User: How does a single nanobody hold a site that is greasy in one place and charged in the next? The target is the transposase IS110-like N-terminal domain-containing protein, from Bacteria.
Target sequence: MNFGPVAGIDVSKSFSDMCILSPDNQIFAQTKIYHDSTSMKHAEALLKKAADAFGSRPAVVMEATSHYHLSLFQFFSDCGYDVLVVNPLQSSSMKDFSI
Starting nanobody sequence: QVQLQESGGGLVQAGGSLRLSCAASERTSRILAMGWFRQGPGKEREFAAAILWRGGNTYYADSVKGRFTISRDNDKNTVYLQMNSLKPDDTAVYYCAAAKRPNIFSIGEPGTYNYWGQGTQVTVSS

Structure prediction before any mutation:
Amino acid sequence: MNFGPVAGIDVSKSFSDMCILSPDNQIFAQTKIYHDSTSMKHAEALLKKAADAFGSRPAVVMEATSHYHLSLFQFFSDCGYDVLVVNPLQSSSMKDFSI
Amino acid sequence: QVQLQESGGGLVQAGGSLRLSCAASERTSRILAMGWFRQGPGKEREFAAAILWRGGNTYYADSVKGRFTISRDNDKNTVYLQMNSLKPDDTAVYYCAAAKRPNIFSIGEPGTYNYWGQGTQVTVSS
């Protein structure tokens, strides 16, 4: 099954790493997301570029942390993306964040 | 409580088309994906298609890709399955399903889904 483009977010306290993967599981873009509006807007701009390149919006995937993921969840959900919270370490998407 | 009601099943000739509908009894913010599964005679239930509710990302089984299109109408709390170029092998009971916490990588697994409809029969004659 083809899952389309996926944006994986490795959430932490001070910043998060986002990696956008093509439908063929190749790196399209990477960025750091700090807790400020400039970096979050930059991350969304990369998601828009991926949507244009692949013809569908990336699904945004992050793992649940204690509470650090909640602001990112809300931000990307408000932008209209599908935002999914997955189990860590058991998902193949966690491998893609370690690059 | 979310109840799912399918409609649109029936008898159709090979090469024909049908559109299935699945209405949810009420809108709930806890439903993040809806999809269709099917069970043919003597077969296990298999995934056909799914749609994520907020962003509209879609997923298809390889056996239906290019022939089936899943879509949604947020105002009616309804998901649709447009089935084109139907084959006798598409004969099955089609079940609507909804998930509260979908994982994209298990979107095709029946266990991902919390709510199920009663099913609607689709019969494709040769």

Expert: By matching each patch with its own chemistry. On the target, V6, A59, V61 and L84 form an oily strand surface, F3 and M1 add greasy bulk from the N-terminal loop, and D82 puts a negative charge close to L84. In the starting binder, CDR3 covers the oily side: I104 packs on V6, A59 and L84, F105 on F3, and I107 on M1. CDR2 covers the loop around D82: L52 packs on D82 and L84, R54 hydrogen-bonds to S77, and the backbones of R54, G55, G56 and N57 hydrogen-bond to D82. N57's side chain also bonds to the backbone of R57, and Y59 packs on F3. Binder numbers simply count along the chain. The structures and the changes in binding are all computed; none has been measured.

User: Start with L52 in CDR2. Does the L52K variant enhance binding of the binder to the target?

Expert: No, it is predicted to reduce binding, and by a lot, so the starting design remains the current lead. L52 packs on D82 and L84. With K52 the model finds no arrangement it can trust, so no new contacts can be read. Lysine's charge probably sits poorly against L84, even with acidic D82 nearby.

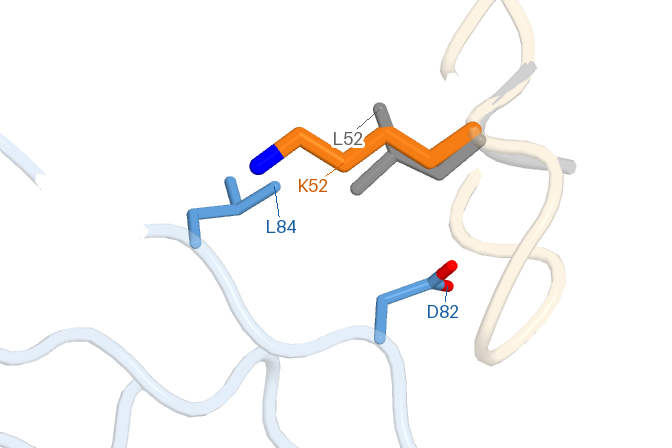
L52K laid onto the earlier design's pose, with the old side chain in gray, the new one in orange and target residues D82 and L84 in blue. Dashes in these pictures mark polar contacts in a single prediction; the discussion ignores those that don't recur across predictions.

User: Now a double edit, N57S+I104T, in CDR2 and CDR3. Would you keep it or drop it?

Expert: Drop it; predicted binding suffers badly, and the current lead stands. N57 bonds to R57 through its side chain and to D82 through its backbone, while I104 packs on V6, A59 and L84. The model loses its confident placement of the binder once both change. Threonine is more polar than isoleucine, a likely handicap on an oily patch, but the two edits came together and their shares can't be separated.

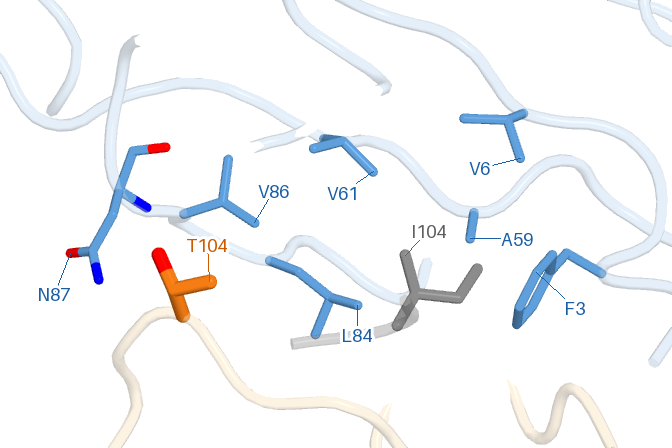
I104T laid onto the earlier design's pose, with target residues F3, V6, A59, V61, L84, V86 and N87.

User: Back to position 52 on the current lead. Is binding gained or reduced with L52R?

Expert: Reduced, by a large predicted margin, so the edit is not carried forward. The leucine's packing on D82 and L84 gives way to a complex the model can't place reliably. Arginine, like lysine, is long and positively charged, which suggests that attraction to D82 doesn't make up for losing an oily side chain beside L84.

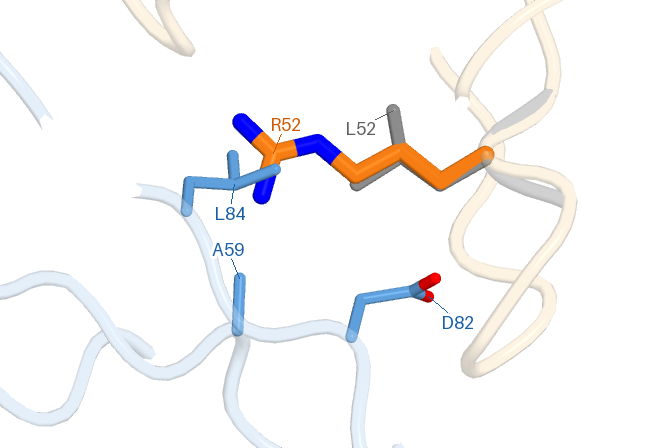
L52R laid onto the earlier design's pose, with target residues A59, D82 and L84.

User: Should I expect G55D+I104S to boost binding?

Expert: No, expect a steep decline; the current lead is unchanged. G55 offers D82 a backbone hydrogen bond, and I104 packs on V6, A59 and L84. Neither contact can be confirmed in the variant, whose pose is unreliable. D55 would bring a negative charge close to the target's own D82, and serine is small and polar where isoleucine was oily. Either could plausibly hurt, and this design can't say which does.

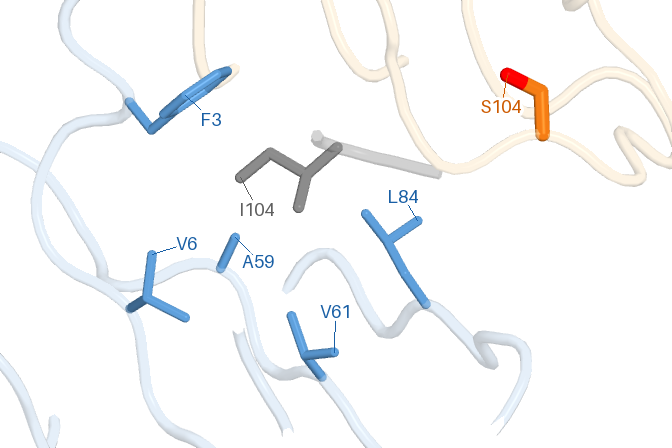
I104S laid onto the earlier design's pose, with target residues F3, V6, A59, V61 and L84.

User: My supervisor asked me to check this one: is the F105L version, in CDR3, a better binder than the current lead?

Expert: No, it's predicted to be a much poorer binder, so F105 stays. The phenylalanine packs on the target's F3, and with L105 no dependable pose emerges. Leucine is still oily, so greasiness alone seems not to be enough; the likely loss is the aromatic ring facing F3.

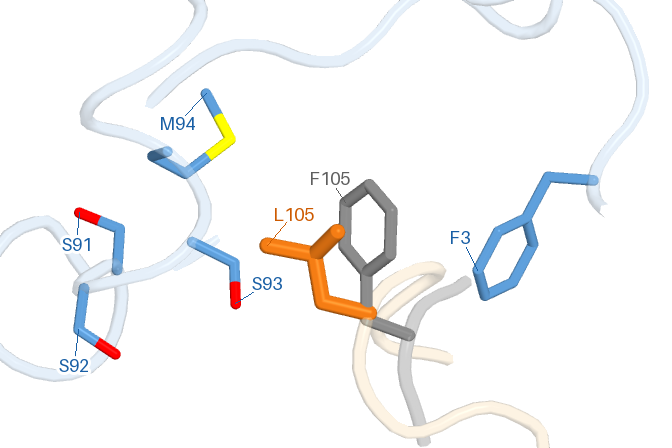
F105L in close-up, with target residues F3, S91, S92, S93 and M94.

User: Any binding benefit from Y59F+I107N, one edit in CDR2 and one in CDR3?

Expert: None. The pair is a serious liability by prediction, and the current lead holds. Y59 packs on F3 and I107 on M1, but the variant's complex can't be modelled with confidence. Y59F keeps the aromatic ring, whereas I107N puts a polar side chain where an oily one met M1. That makes N107 the likelier culprit, though only separate tests could show it.

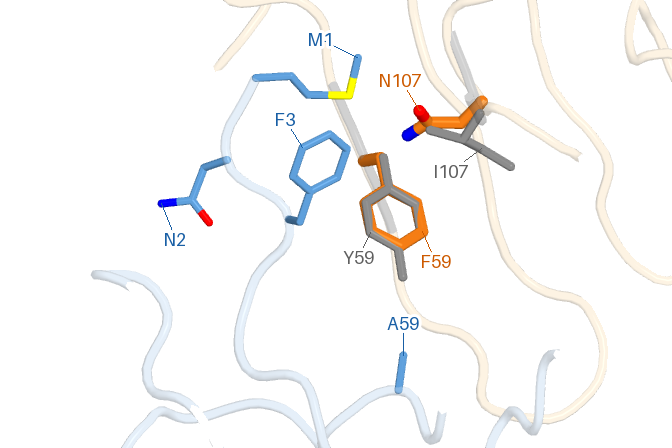
Y59F and I107N laid onto the earlier design's pose, with target residues M1, N2, F3 and A59.

User: Same two positions, different residues: does the Y59T+I107A variant enhance binding?

Expert: No, it is predicted to reduce binding, though less drastically than the designs so far, and the lead doesn't change. This time there is a pose to read, and it has shifted. T59 still packs on F3 and its side chain bonds to the backbone of N2, while A107 trades M1 for F3. L52 also reaches F3, and R54 now packs on D82 and bonds to the backbone of S77. Against that, G56 and N57 lose their backbone bonds to D82. Both new side chains are smaller, so thinner packing may explain part of the drop.

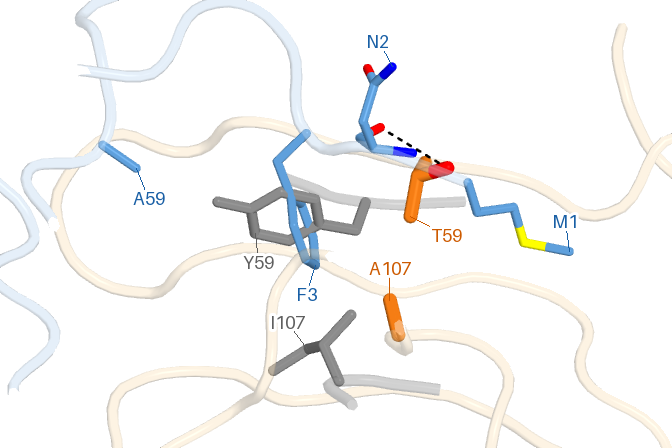
Y59T and I107A in close-up, with target residues M1, N2, F3 and A59.

User: What about a negative charge at position 52: would you keep L52E or drop it?

Expert: Drop it; binding is predicted to suffer heavily, and L52 remains in the lead. Its packing on D82 and L84 is replaced by no pose worth trusting. Glutamate is likely to be repelled by D82 and is too polar to suit L84.

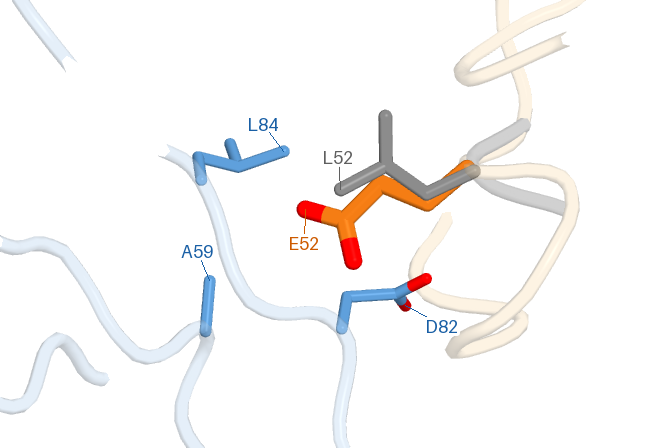
L52E laid onto the earlier design's pose, with target residues A59, D82 and L84.

User: Is binding gained or reduced with I104L, a single edit in CDR3?

Expert: Gained, and by a large predicted margin, so I104L becomes the current lead. I104 packed on V6, A59 and L84; L104 packs on F3, V6, V61 and L84. Both residues are oily and the same size, so the benefit probably comes from leucine's different branching, which fits this patch better.

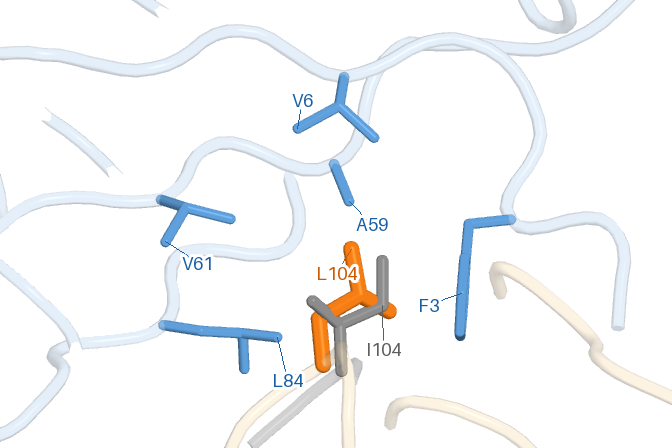
I104L in close-up, with target residues F3, V6, A59, V61 and L84.

User: With L104 in place, should I expect L52K to boost binding this time?

Expert: No, expect a sharp decline again; the I104L design stays in the lead. L52 still packs on D82 and L84 here, and K52 again leaves the model without a credible complex. The better CDR3 contact doesn't rescue it, which suggests that position 52 has its own need for an oily side chain.

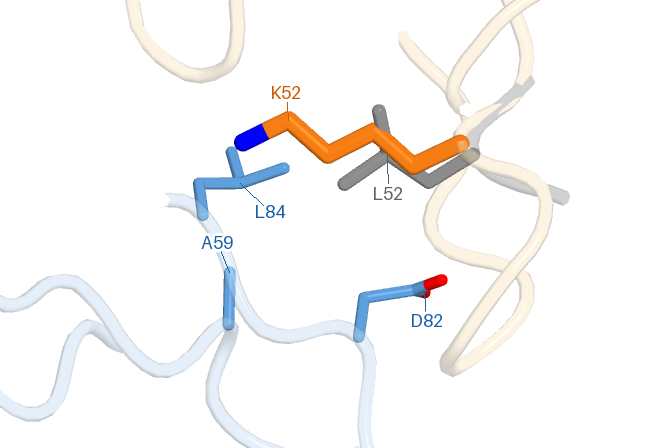
L52K laid onto the pose of the I104L design, with target residues A59, D82 and L84.

User: My supervisor wants this checked too: is the L52P version a better binder than the current lead?

Expert: No, it's a far poorer binder by prediction, and it is set aside. Leucine's contacts with D82 and L84 can't be recovered in any confident pose. Proline is nonpolar, so charge isn't the trouble here; its rigid ring, which restricts the backbone, is a plausible cause.

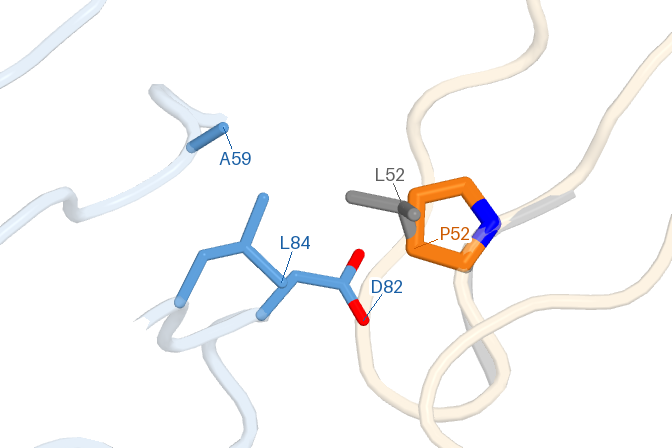
L52P laid onto the earlier design's pose, with target residues A59, D82 and L84.

User: Any binding benefit from G55S+G108T, which replaces a glycine in CDR2 and another in CDR3?

Expert: None. It's predicted to be a strong liability, so both glycines remain in the lead. G55 gives D82 a backbone hydrogen bond, while G108 only grazes M1. With both replaced, the binder can't be placed with confidence. Each edit adds bulk and removes glycine's flexibility, which may matter at either position, but the pair doesn't reveal where.

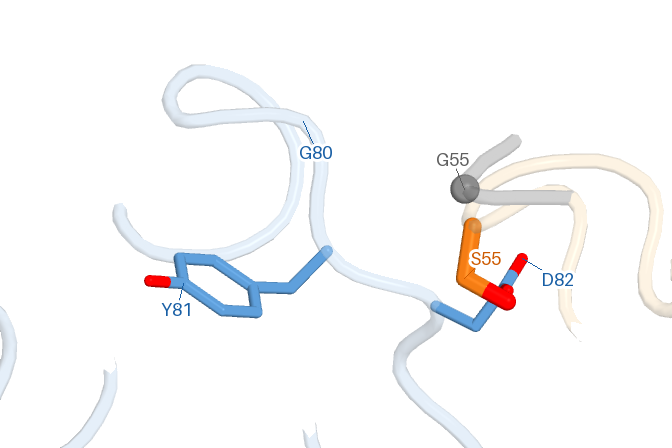
G55S laid onto the earlier design's pose, with target residues G80, Y81 and D82.

User: Does the N57R+P102R variant enhance binding of the binder to the target?

Expert: No, it is predicted to reduce binding severely, and the lead is kept. N57 bonds to R57's backbone through its side chain, bonds to D82 through its backbone, and packs on D82; P102 makes only slight contact with L84. None of this survives in a trustworthy model. R57 on the binder would put positive charge near the target's own R57, a possible source of repulsion, but P102R may be just as much to blame.

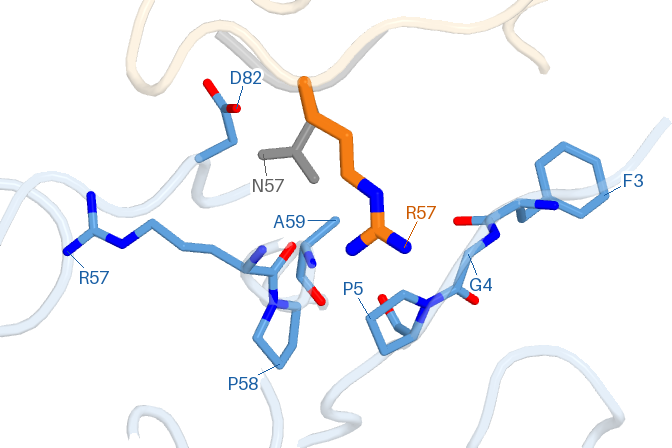
N57R laid onto the earlier design's pose, with target residues F3, G4, P5, R57, P58, A59 and D82.

User: Would you keep L32D+G56A, in CDR1 and CDR2, or drop it?

Expert: Keep it; binding is predicted to improve clearly, and both edits join the current lead. L32 merely brushed V83, whereas D32 packs on L84. A56 keeps the backbone bond to D82 and adds packing on R57. Elsewhere, R30 packs on F73 and its side chain bonds to the backbone of V83, and W53 gains a backbone bond to D82. The costs are G55's bond to D82, L104's contact with F3 and I107's with M1. The wider set of contacts may outweigh those losses, but the gain belongs to the pair, not to either edit.

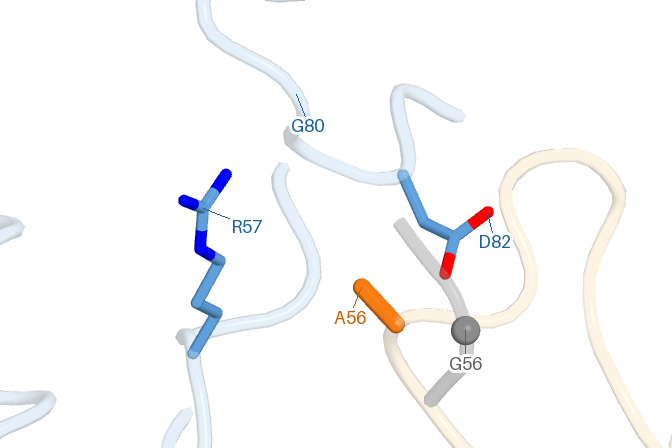
G56A in close-up, with target residues R57, G80 and D82.

User: Is binding gained or reduced with P102N on this new lead?

Expert: Reduced, and greatly, according to the prediction; P102 stays. The contacts don't really explain it, since P102 hardly meets L84, yet N102 leaves no reliable pose. Proline is rigid and asparagine is not, so the residue may matter more for holding CDR3 in shape than for touching the target.

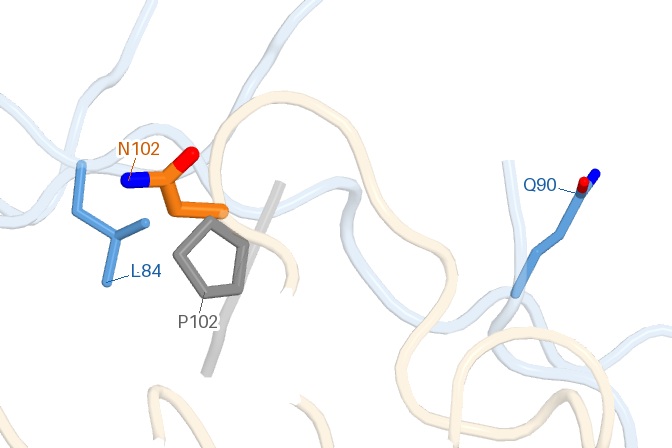
P102N in close-up, with target residues L84 and Q90.

User: Should I expect L104E to boost binding?

Expert: No, expect a large decline; L104 remains in the lead. In this lead it packs on V6 and L84, and with E104 the model can no longer settle on a complex. A charged side chain is a poor match for two oily residues, which is the likeliest reason.

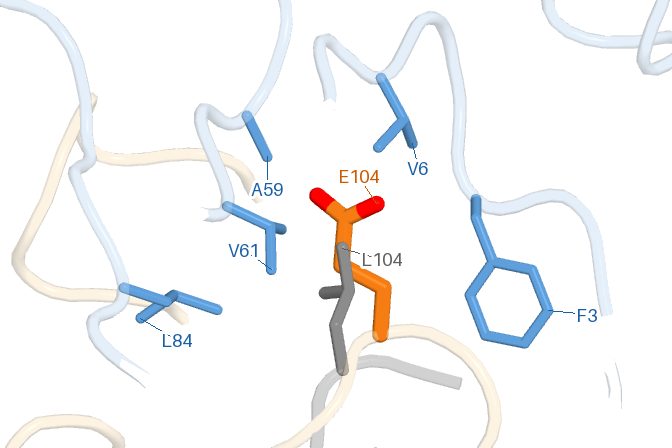
L104E laid onto the earlier design's pose, with target residues F3, V6, A59, V61 and L84.

User: One more for my supervisor: is the W53Q+N103R version a better binder than the current lead?

Expert: No, they're predicted to be about on par, so the edits are not carried forward. Q53 loses W53's backbone bond to D82, while R103 packs on Q90, which N103 barely met. G55 regains its bond to D82, and L104 regains F3 and V61. In exchange, R30 loses F73 and V83, and A56 loses R57. The gains and losses seem roughly to cancel.

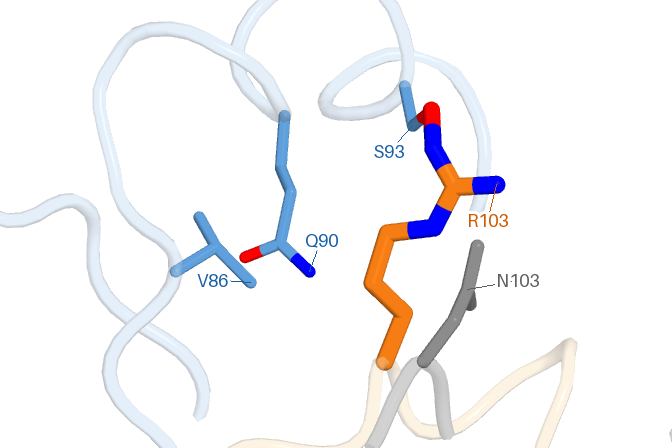
N103R in close-up, with target residues V86, Q90 and S93.

User: So which design comes out best overall?

Expert: The starting nanobody carrying I104L+L32D+G56A. It is predicted to bind far better than the start, though the modelled interface earns only moderate confidence.
Final nanobody sequence: QVQLQESGGGLVQAGGSLRLSCAASERTSRIDAMGWFRQGPGKEREFAAAILWRGANTYYADSVKGRFTISRDNDKNTVYLQMNSLKPDDTAVYYCAAAKRPNLFSIGEPGTYNYWGQGTQVTVSS

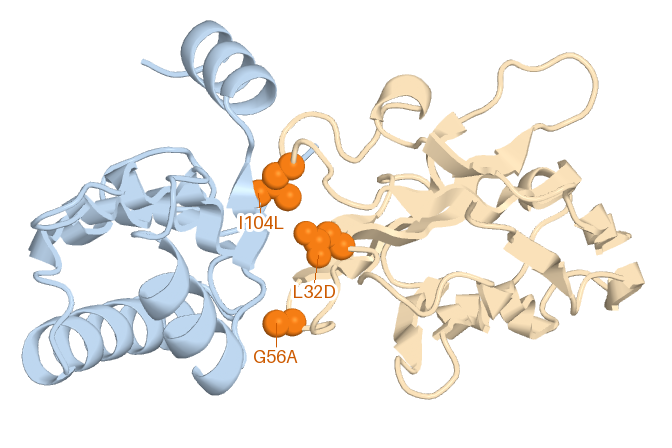
The whole final complex, with the target in pale blue, the binder in pale orange and the side chains that differ from the start as orange spheres.

User: What does this target want from a binder, then?

Expert: The predictions favor an oily core with a close-fitting CDR2 loop around it. Position 104 needs an oily side chain for V6 and L84, and leucine does much better than isoleucine; glutamate fails there alone, while threonine and serine fail in company. Position 52 favors leucine: lysine, arginine, glutamate and proline each fail alone, so neither charge nor a rigid ring suits it. Position 105 wants an aromatic ring for F3, since even leucine falls short.

Around D82, the binder's backbone does much of the work, helped by R54, whose positive charge suits that aspartate. Treat G55 and N57 with caution, because every design that changes them does badly, though always alongside another edit. Alanine at 56 is tolerated, and helps when paired with D32. Y59 and I107 look worth keeping for the greasy N-terminal loop, but they were only ever changed together. Keep P102 as well: losing it alone is costly, despite its slight contact. What to avoid is charge or polarity against the oily strands, and changes to CDR2 that give up its fit around D82.